Fitting a helical minibinder to a Campylobacter DUF4926 protein

A binder for this site on a DUF4926 domain-containing protein from Campylobacter faces a mixed surface. Beta strands display aromatic and aliphatic side chains next to acidic ones, so the binder has to cover greasy patches while leaving charged groups either water or a partner. No assay stands behind what follows: all structures and binding outcomes are computed predictions.

Target sequence: MKLQNAVKLLKEFGEVKVHECGASVEIGAKTYGALTNCDEDAVLYLFEETKDERGEIYFSLIGSLKQMRERLQDLQMAA

Starting binder, 77 residues: QSSEEKIKNLVENIKFLAFYNKLLKKQGLETVDIEKALARTFSPKEVNAVKGMTDEELVKMSDKELEDHAKKVIKNQ

Folding the sequences together gives this model.
Amino acid sequence: MKLQNAVKLLKEFGEVKVHECGASVEIGAKTYGALTNCDEDAVLYLFEETKDERGEIYFSLIGSLKQMRERLQDLQMAA
Amino acid sequence: QSSEEKIKNLVENIKFLAFYNKLLKKQGLETVDIEKALARTFSPKEVNAVKGMTDEELVKMSDKELEDHAKKVIKNQ
């Protein structure tokens, strides 16, 4: 998949921060992102980052843009 | 989930965390404790696969090399 497709998806849910090696959107205590091998278009990882109440961070890898959309939609509905 | 699938998932998570830490370091940001992050999903025996290894070492290993290493560590526990 291409980074610009991941950015297009993430923009539907919040303000996207783009950098040389990926993009992410922060939604409450969660961050959804895509990483590339810097200056490349191919996405290597899709992930969800969660920060708990103690400030500890944990990750969940996401297998596809479809699955990422589903998680983001579920997050919106819970909000 | 088969033992082989669990090892592939472990390796994917290790490679992601090591790569992500290298990016955080380049930005001057605080890195993630890889062992602690893995422990949320993987057993102590599986987490031991990264003990004593740096983010750079983990990034440089191929997926196959890391799979073989993890299998060896888990088997010896």

At the start, the binder's first helix lays Phe16, Leu17, Phe19 and Tyr20 across a patch formed by target Leu35, Tyr45, Phe47, Phe59 and Leu61. From the second helix, binder Lys36 and Arg40 form salt bridges with target Glu56. Each step alters the incumbent, meaning the best design so far, and is judged against it.

1. What happens when L23I moves a side-chain branch closer to the backbone of the first helix? The design is predicted to bind better and becomes the incumbent. Binder Ile23 rests on target Cys21 and Leu35, just as leucine does. The gains lie nearby: binder Tyr20 reaches target Phe47, and binder Gln27 touches and hydrogen-bonds to target His19. The altered shape may let the helix settle differently.

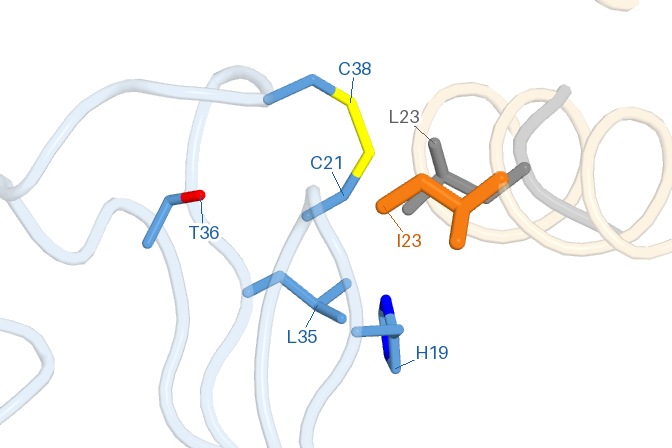
L23I beside target His19, Cys21 and Leu35, with the old side chain gray, the new one orange and target residues blue. Dashes in these pictures mark polar contacts in a single prediction; some don't hold up in repeat predictions, and the text doesn't count them.

2. How do Y20M, I23E and A37V fare together? Predicted binding is far worse, and the incumbent stays. The variant has no reliable placement, so its contacts are unknown. One plausible cost is putting a charge where binder Ile23 covers nonpolar target Cys21 and Leu35, but the three substitutions cannot be separated.

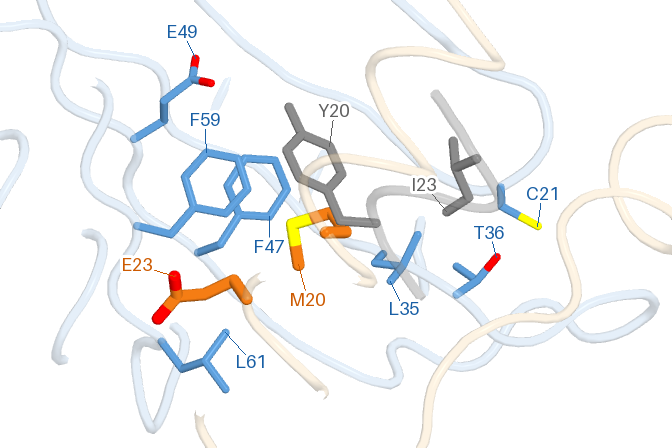
Y20M and I23E with target Cys21, Leu35, Phe47, Glu49 and Phe59.

3. What does A37Q do in the second helix? The variant is predicted to bind about as well and is not kept. Binder Ala37 only grazes target Ile57, whereas glutamine hydrogen-bonds to that residue's backbone and lies against target Phe59. Meanwhile, packing is lost between binder Tyr20 and target Phe47 and between binder Gln27 and target His19, which may cancel the gain.

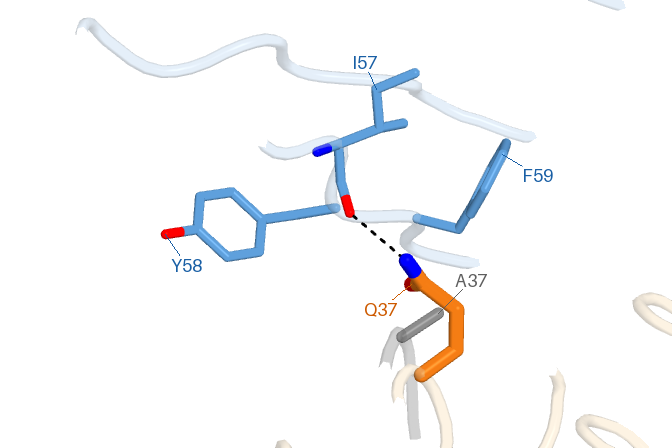
A37Q next to target Ile57, Tyr58 and Phe59.

4. What follows from E12K, K15Y and L17R in the first helix? The design is predicted to bind far worse and is dropped. No trustworthy complex emerges. In the incumbent, binder Glu12 lies on target Leu61, Lys15 skims target Tyr45, and Leu17 covers target Phe59. Pushing arginine into that hydrophobic contact is a likely cost, though the other substitutions may contribute.

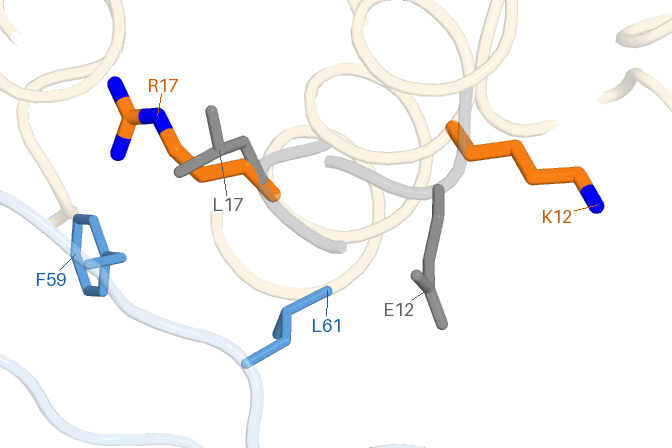
L17R and E12K, overlaid on the earlier design's pose, with target Phe59 and Leu61.

5. How does F19I, an aliphatic side chain in place of a ring, perform alone? It is predicted to bind far worse, so the incumbent stands. Binder Phe19 spreads over target Leu35, Thr36, Asn37, Leu44 and Tyr45, while isoleucine reaches only Tyr45. Binder Gln27 also stops packing against target His19. In this setting, the smaller residue seems to leave too much surface uncovered.

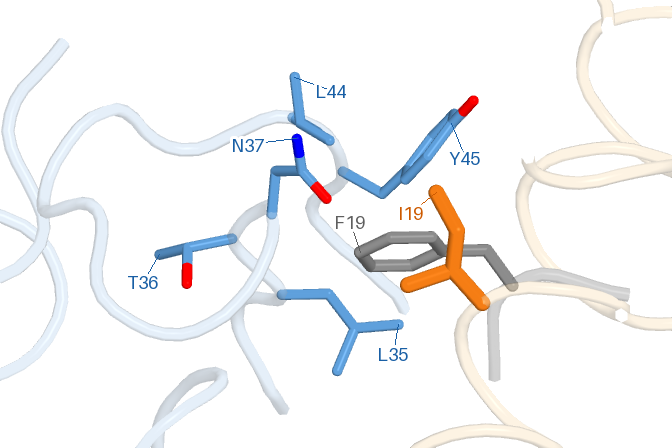
F19I among target Leu35, Thr36, Asn37, Leu44 and Tyr45.

6. What comes of pairing K15F with R40S? Binding is predicted to be far worse, and neither is kept. Binder position 15 stays at the fringe of target Tyr45. Binder Arg40, however, pairs with target Glu56, hydrogen-bonds to the Ile57 backbone and lies along Tyr58, while serine merely brushes Tyr58. That loss, along with lost contacts at target His19 and Phe47, probably outweighs gains such as a backbone hydrogen bond between binder Ala37 and target Phe59.

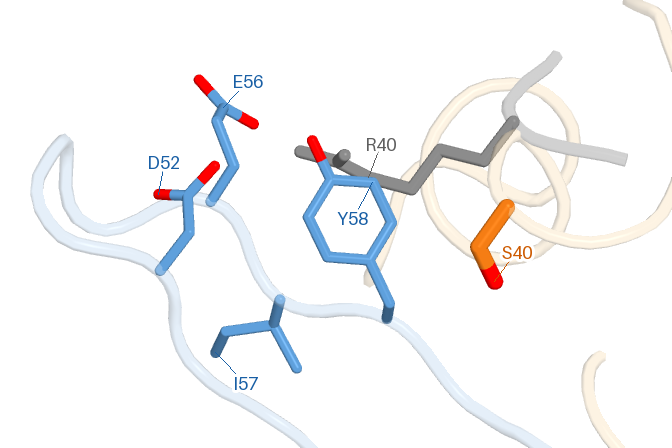
R40S with target Asp52, Glu56, Ile57 and Tyr58.

7. What if N9L accompanies F19I? This variant is predicted to bind far worse and is set aside. Binder position 9 makes no lasting contact as either residue, and Ile19 again holds only target Tyr45. The losses mirror step 5, suggesting that leucine away from the interface does not compensate.

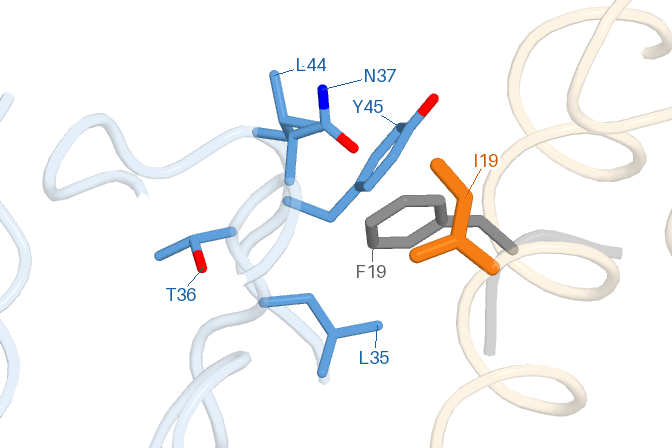
F19I facing target Leu35, Thr36, Asn37, Leu44 and Tyr45.

8. Where do N13V and Q27N lead? The design is predicted to bind worse, leaving the incumbent in place. Binder Val13 gives up a faint contact with target Leu61. The shorter amide of binder Asn27 still touches target His19 but hydrogen-bonds to the Glu20 backbone instead. Binder Lys26 gains target Cys21 and Cys38 while Ile23 loses target Leu35, perhaps a poor trade of central packing for peripheral contact.

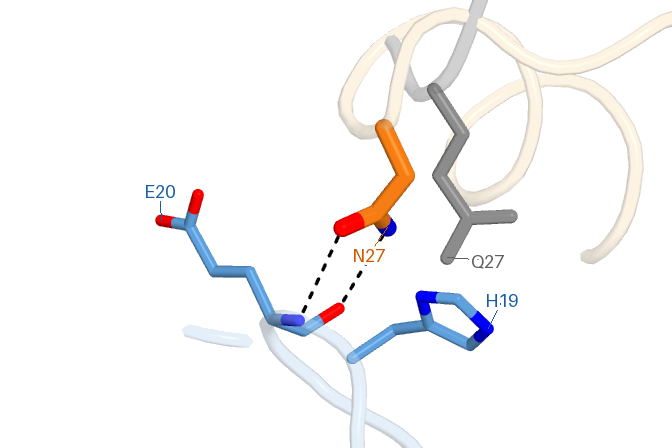
Q27N beside target His19 and Glu20.

9. How does the binder respond to E12S, Y20I and R40Y? It is predicted to bind far worse, and the set is discarded. Its position on the target is uncertain. The substitutions alter residues that meet target Leu61, the patch around Phe47, and Glu56, so disturbing both helices at once may be the trouble.

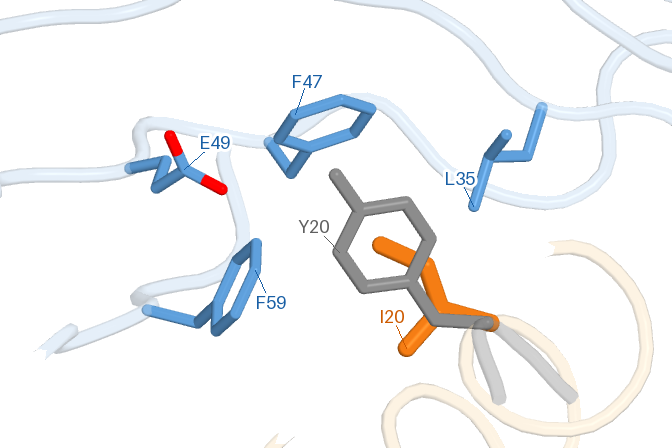
Y20I with target Leu35, Phe47, Glu49 and Phe59.

10. What is the effect of K15Y, K36D and R40V? The prediction is far worse binding, and the incumbent remains. Binder Tyr15 hardly reaches target Tyr45, Asp36 has no stable partner, and Val40 retains only target Tyr58. Both salt bridges to target Glu56 vanish, as does the hydrogen bond to the Ile57 backbone. Aspartate may also be repelled by this acidic edge.

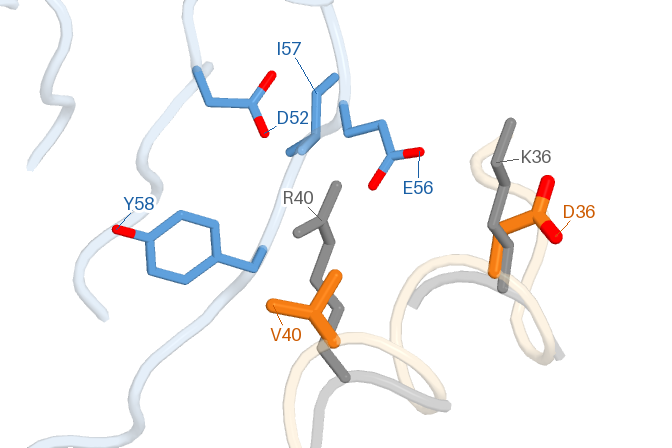
R40V and K36D near target Asp52, Glu56, Ile57 and Tyr58.

11. What about E12I, F16M and R40K? Together they are predicted to bind far worse and are not retained. No dependable arrangement is found. In the incumbent, binder Phe16 sits amid target Leu35, Tyr45, Phe47, Phe59 and Leu61, where methionine may not replace a broad, flat ring. Lysine at binder position 40 keeps the charge but has less hydrogen-bonding capacity than arginine. Any of the three could matter.

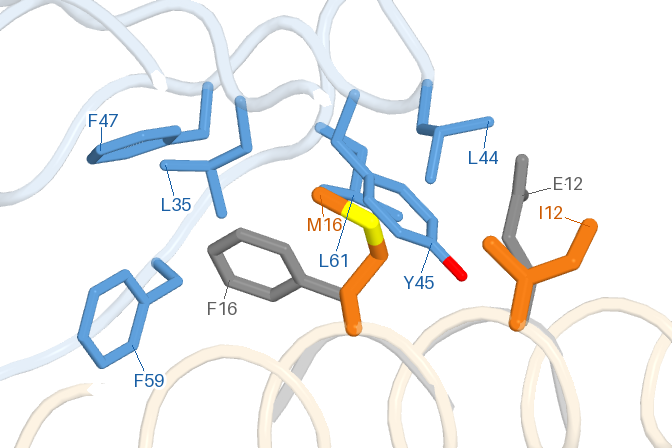
F16M and E12I, overlaid on the earlier design's pose, with target Leu35, Tyr45, Phe47, Phe59 and Leu61.

12. How do I23Y, L29K and V59M compare with the incumbent? Predicted binding is essentially unchanged, and they are not adopted. Binder positions 29 and 59 make no steady contact. Binder Tyr23 keeps target Cys21 and Leu35 and adds His19, while binder Lys22 and Lys26 pick up target loop contacts. Binder Phe19, though, loses target Leu35 and Thr36, so the gains and losses may balance.

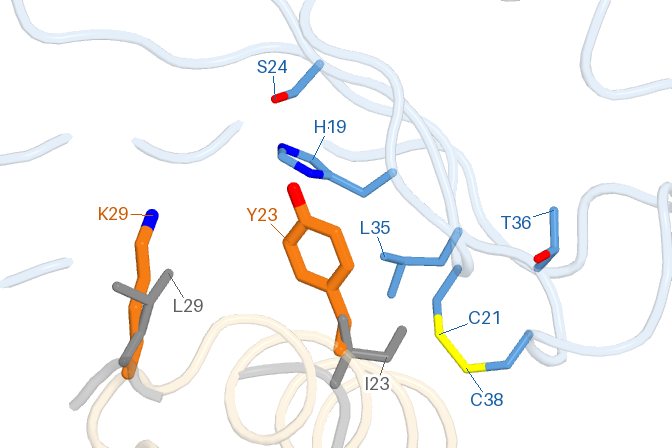
I23Y and L29K, with target His19, Cys21, Leu35 and Cys38.

13. What results from K15F with K36H? The variant is predicted to bind worse and is left behind. Binder Phe15 scarcely meets target Tyr45. Binder His36 touches target Glu56 but lacks lysine's salt bridge. Histidine is shorter and mostly neutral, which could explain the decline, although its effect is not isolated.

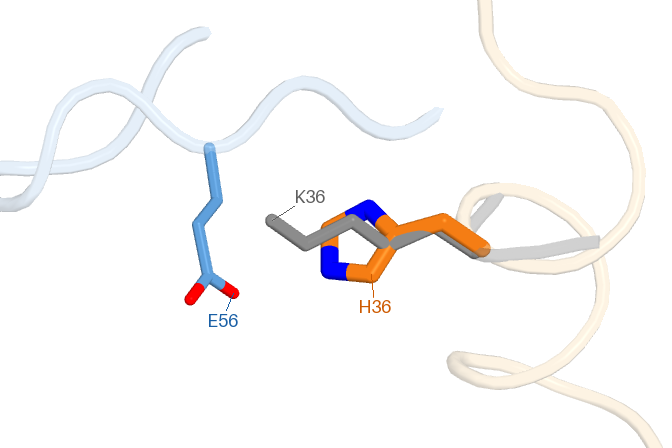
K36H next to target Glu56.

14. What happens when F19K and Y20L replace neighboring rings? The design is predicted to bind worse, and the incumbent holds. The binder sits in a different pose, with Lys19 leaving the patch around target Leu35 and Tyr45 to pair with target Glu49. Binder Leu20 keeps target Leu35 and Phe47 but loses Phe59 and the hydrogen bond to Glu49. The new salt bridge apparently does not repay these losses.

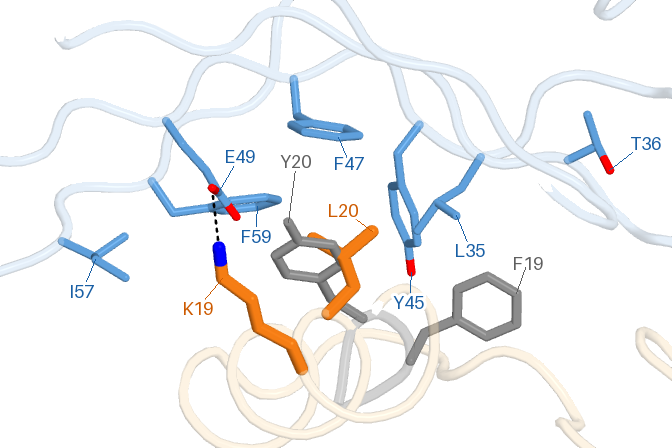
Y20L and F19K with target Leu35, Tyr45, Phe47, Glu49 and Phe59.

15. How do F19I, I23M and A37Q behave in combination? The design is predicted to bind better, and all three enter the incumbent. Binder Ile19 now reaches target Leu35 and Asn37 as well as Tyr45. Binder Met23 keeps target Leu35 and exchanges Cys21 for His19, which binder Gln27 releases. Binder Gln37 again engages the target's Ile57 backbone and Phe59, and binder Glu12 gains target Tyr45. Since F19I alone is very costly and A37Q alone is neutral, the substitutions may depend on each other, perhaps with flexible methionine letting isoleucine sit closer.

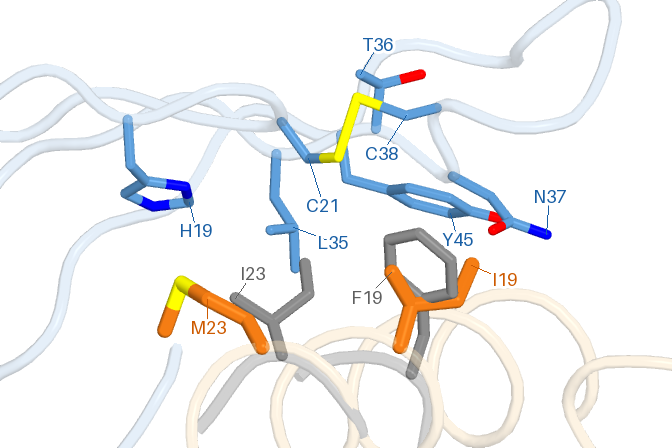
F19I and I23M with target His19, Cys21, Leu35, Asn37 and Tyr45.

16. What do N13F, E35N and V59E change? The variant is predicted to bind about the same and is not carried forward. Binder Phe13 lies on target Phe59 and Leu61, where asparagine only grazes Leu61, and binder Arg40 regains its links to target Glu56 and Ile57. Binder Asn35 and Glu59 have no steady partners. These contacts do not explain the lack of improvement.

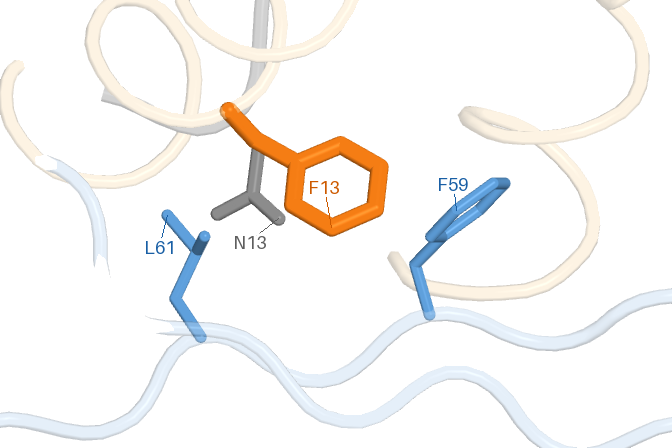
N13F beside target Phe59 and Leu61.

17. What does Y20M do alongside K75L? The pair is predicted to bind better, and both are kept. Binder Met20 preserves tyrosine's packing on target Leu35, Phe47 and Phe59 without its hydrogen bond to Glu49. Binder Lys22 gains target Cys38, and Met23 and Lys26 gain target Cys21. Binder Glu12 and Ile19 let go of target Tyr45, and Ile19 of target Asn37. Methionine may let the helix lean toward the cysteines. It is the likelier cause, since binder position 75 lies off the interface, but it is not tested alone.

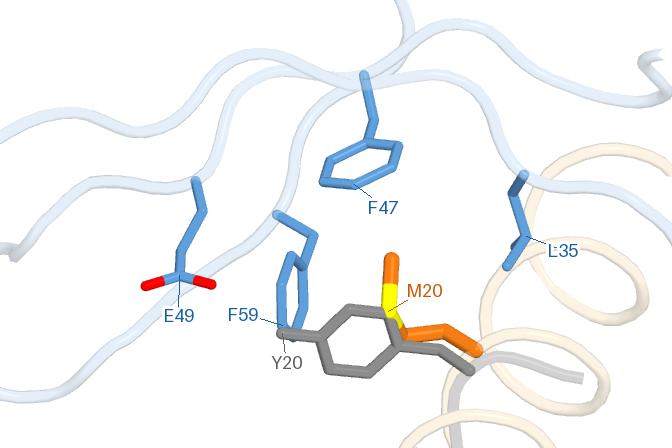
Y20M with target Leu35, Phe47, Glu49 and Phe59.

The design from step 17 is the best overall and is predicted to bind far better than the start, with a confidently modelled interface. Relative to the start, it carries F19I, Y20M, L23M, A37Q and K75L.

Final binder: QSSEEKIKNLVENIKFLAIMNKMLKKQGLETVDIEKQLARTFSPKEVNAVKGMTDEELVKMSDKELEDHAKKVILNQ

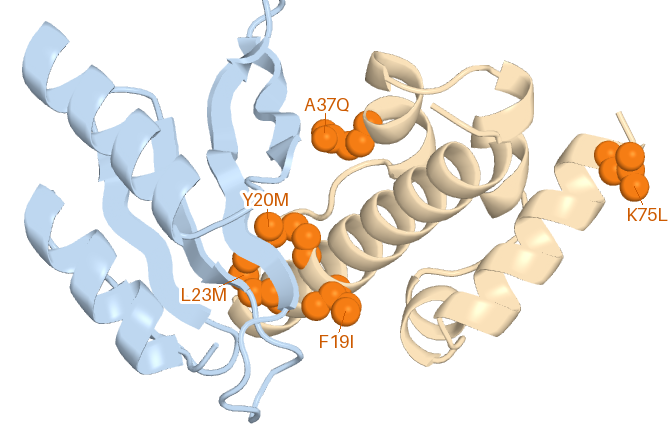
The final complex, with the target pale blue, the binder pale orange and side chains that differ from the start as orange spheres.

For this target, the predictions favor a continuous hydrophobic face on the binder's first helix. Phe16 supplies a central ring among target Leu35, Tyr45, Phe47, Phe59 and Leu61, while binder Leu17, Leu24 and Val32 gather around target Phe59. Binder positions 19, 20 and 23 do best with nonpolar side chains chosen as a set, here isoleucine and two methionines covering the surface from target Phe59 through Leu35 to His19. A residue's value there depends on its neighbors.

Around that face, the predictions favor long polar side chains. In the final design, binder Lys26, Lys36 and Arg40 pair with target Glu20, Glu56 and Asp52, respectively. Binder Lys22 hydrogen-bonds to target Asn37, and binder Gln37 to the backbone of target Ile57 and Phe59.

The predictions disfavor shrinking binder Phe19 on its own. They also disfavor designs that put charges at binder positions 17, 19 or 23, or that replace Phe16, Lys36 or Arg40, though that evidence comes from combined substitutions. Added rings at binder positions 13 and 15 show no predicted benefit in the combinations tried.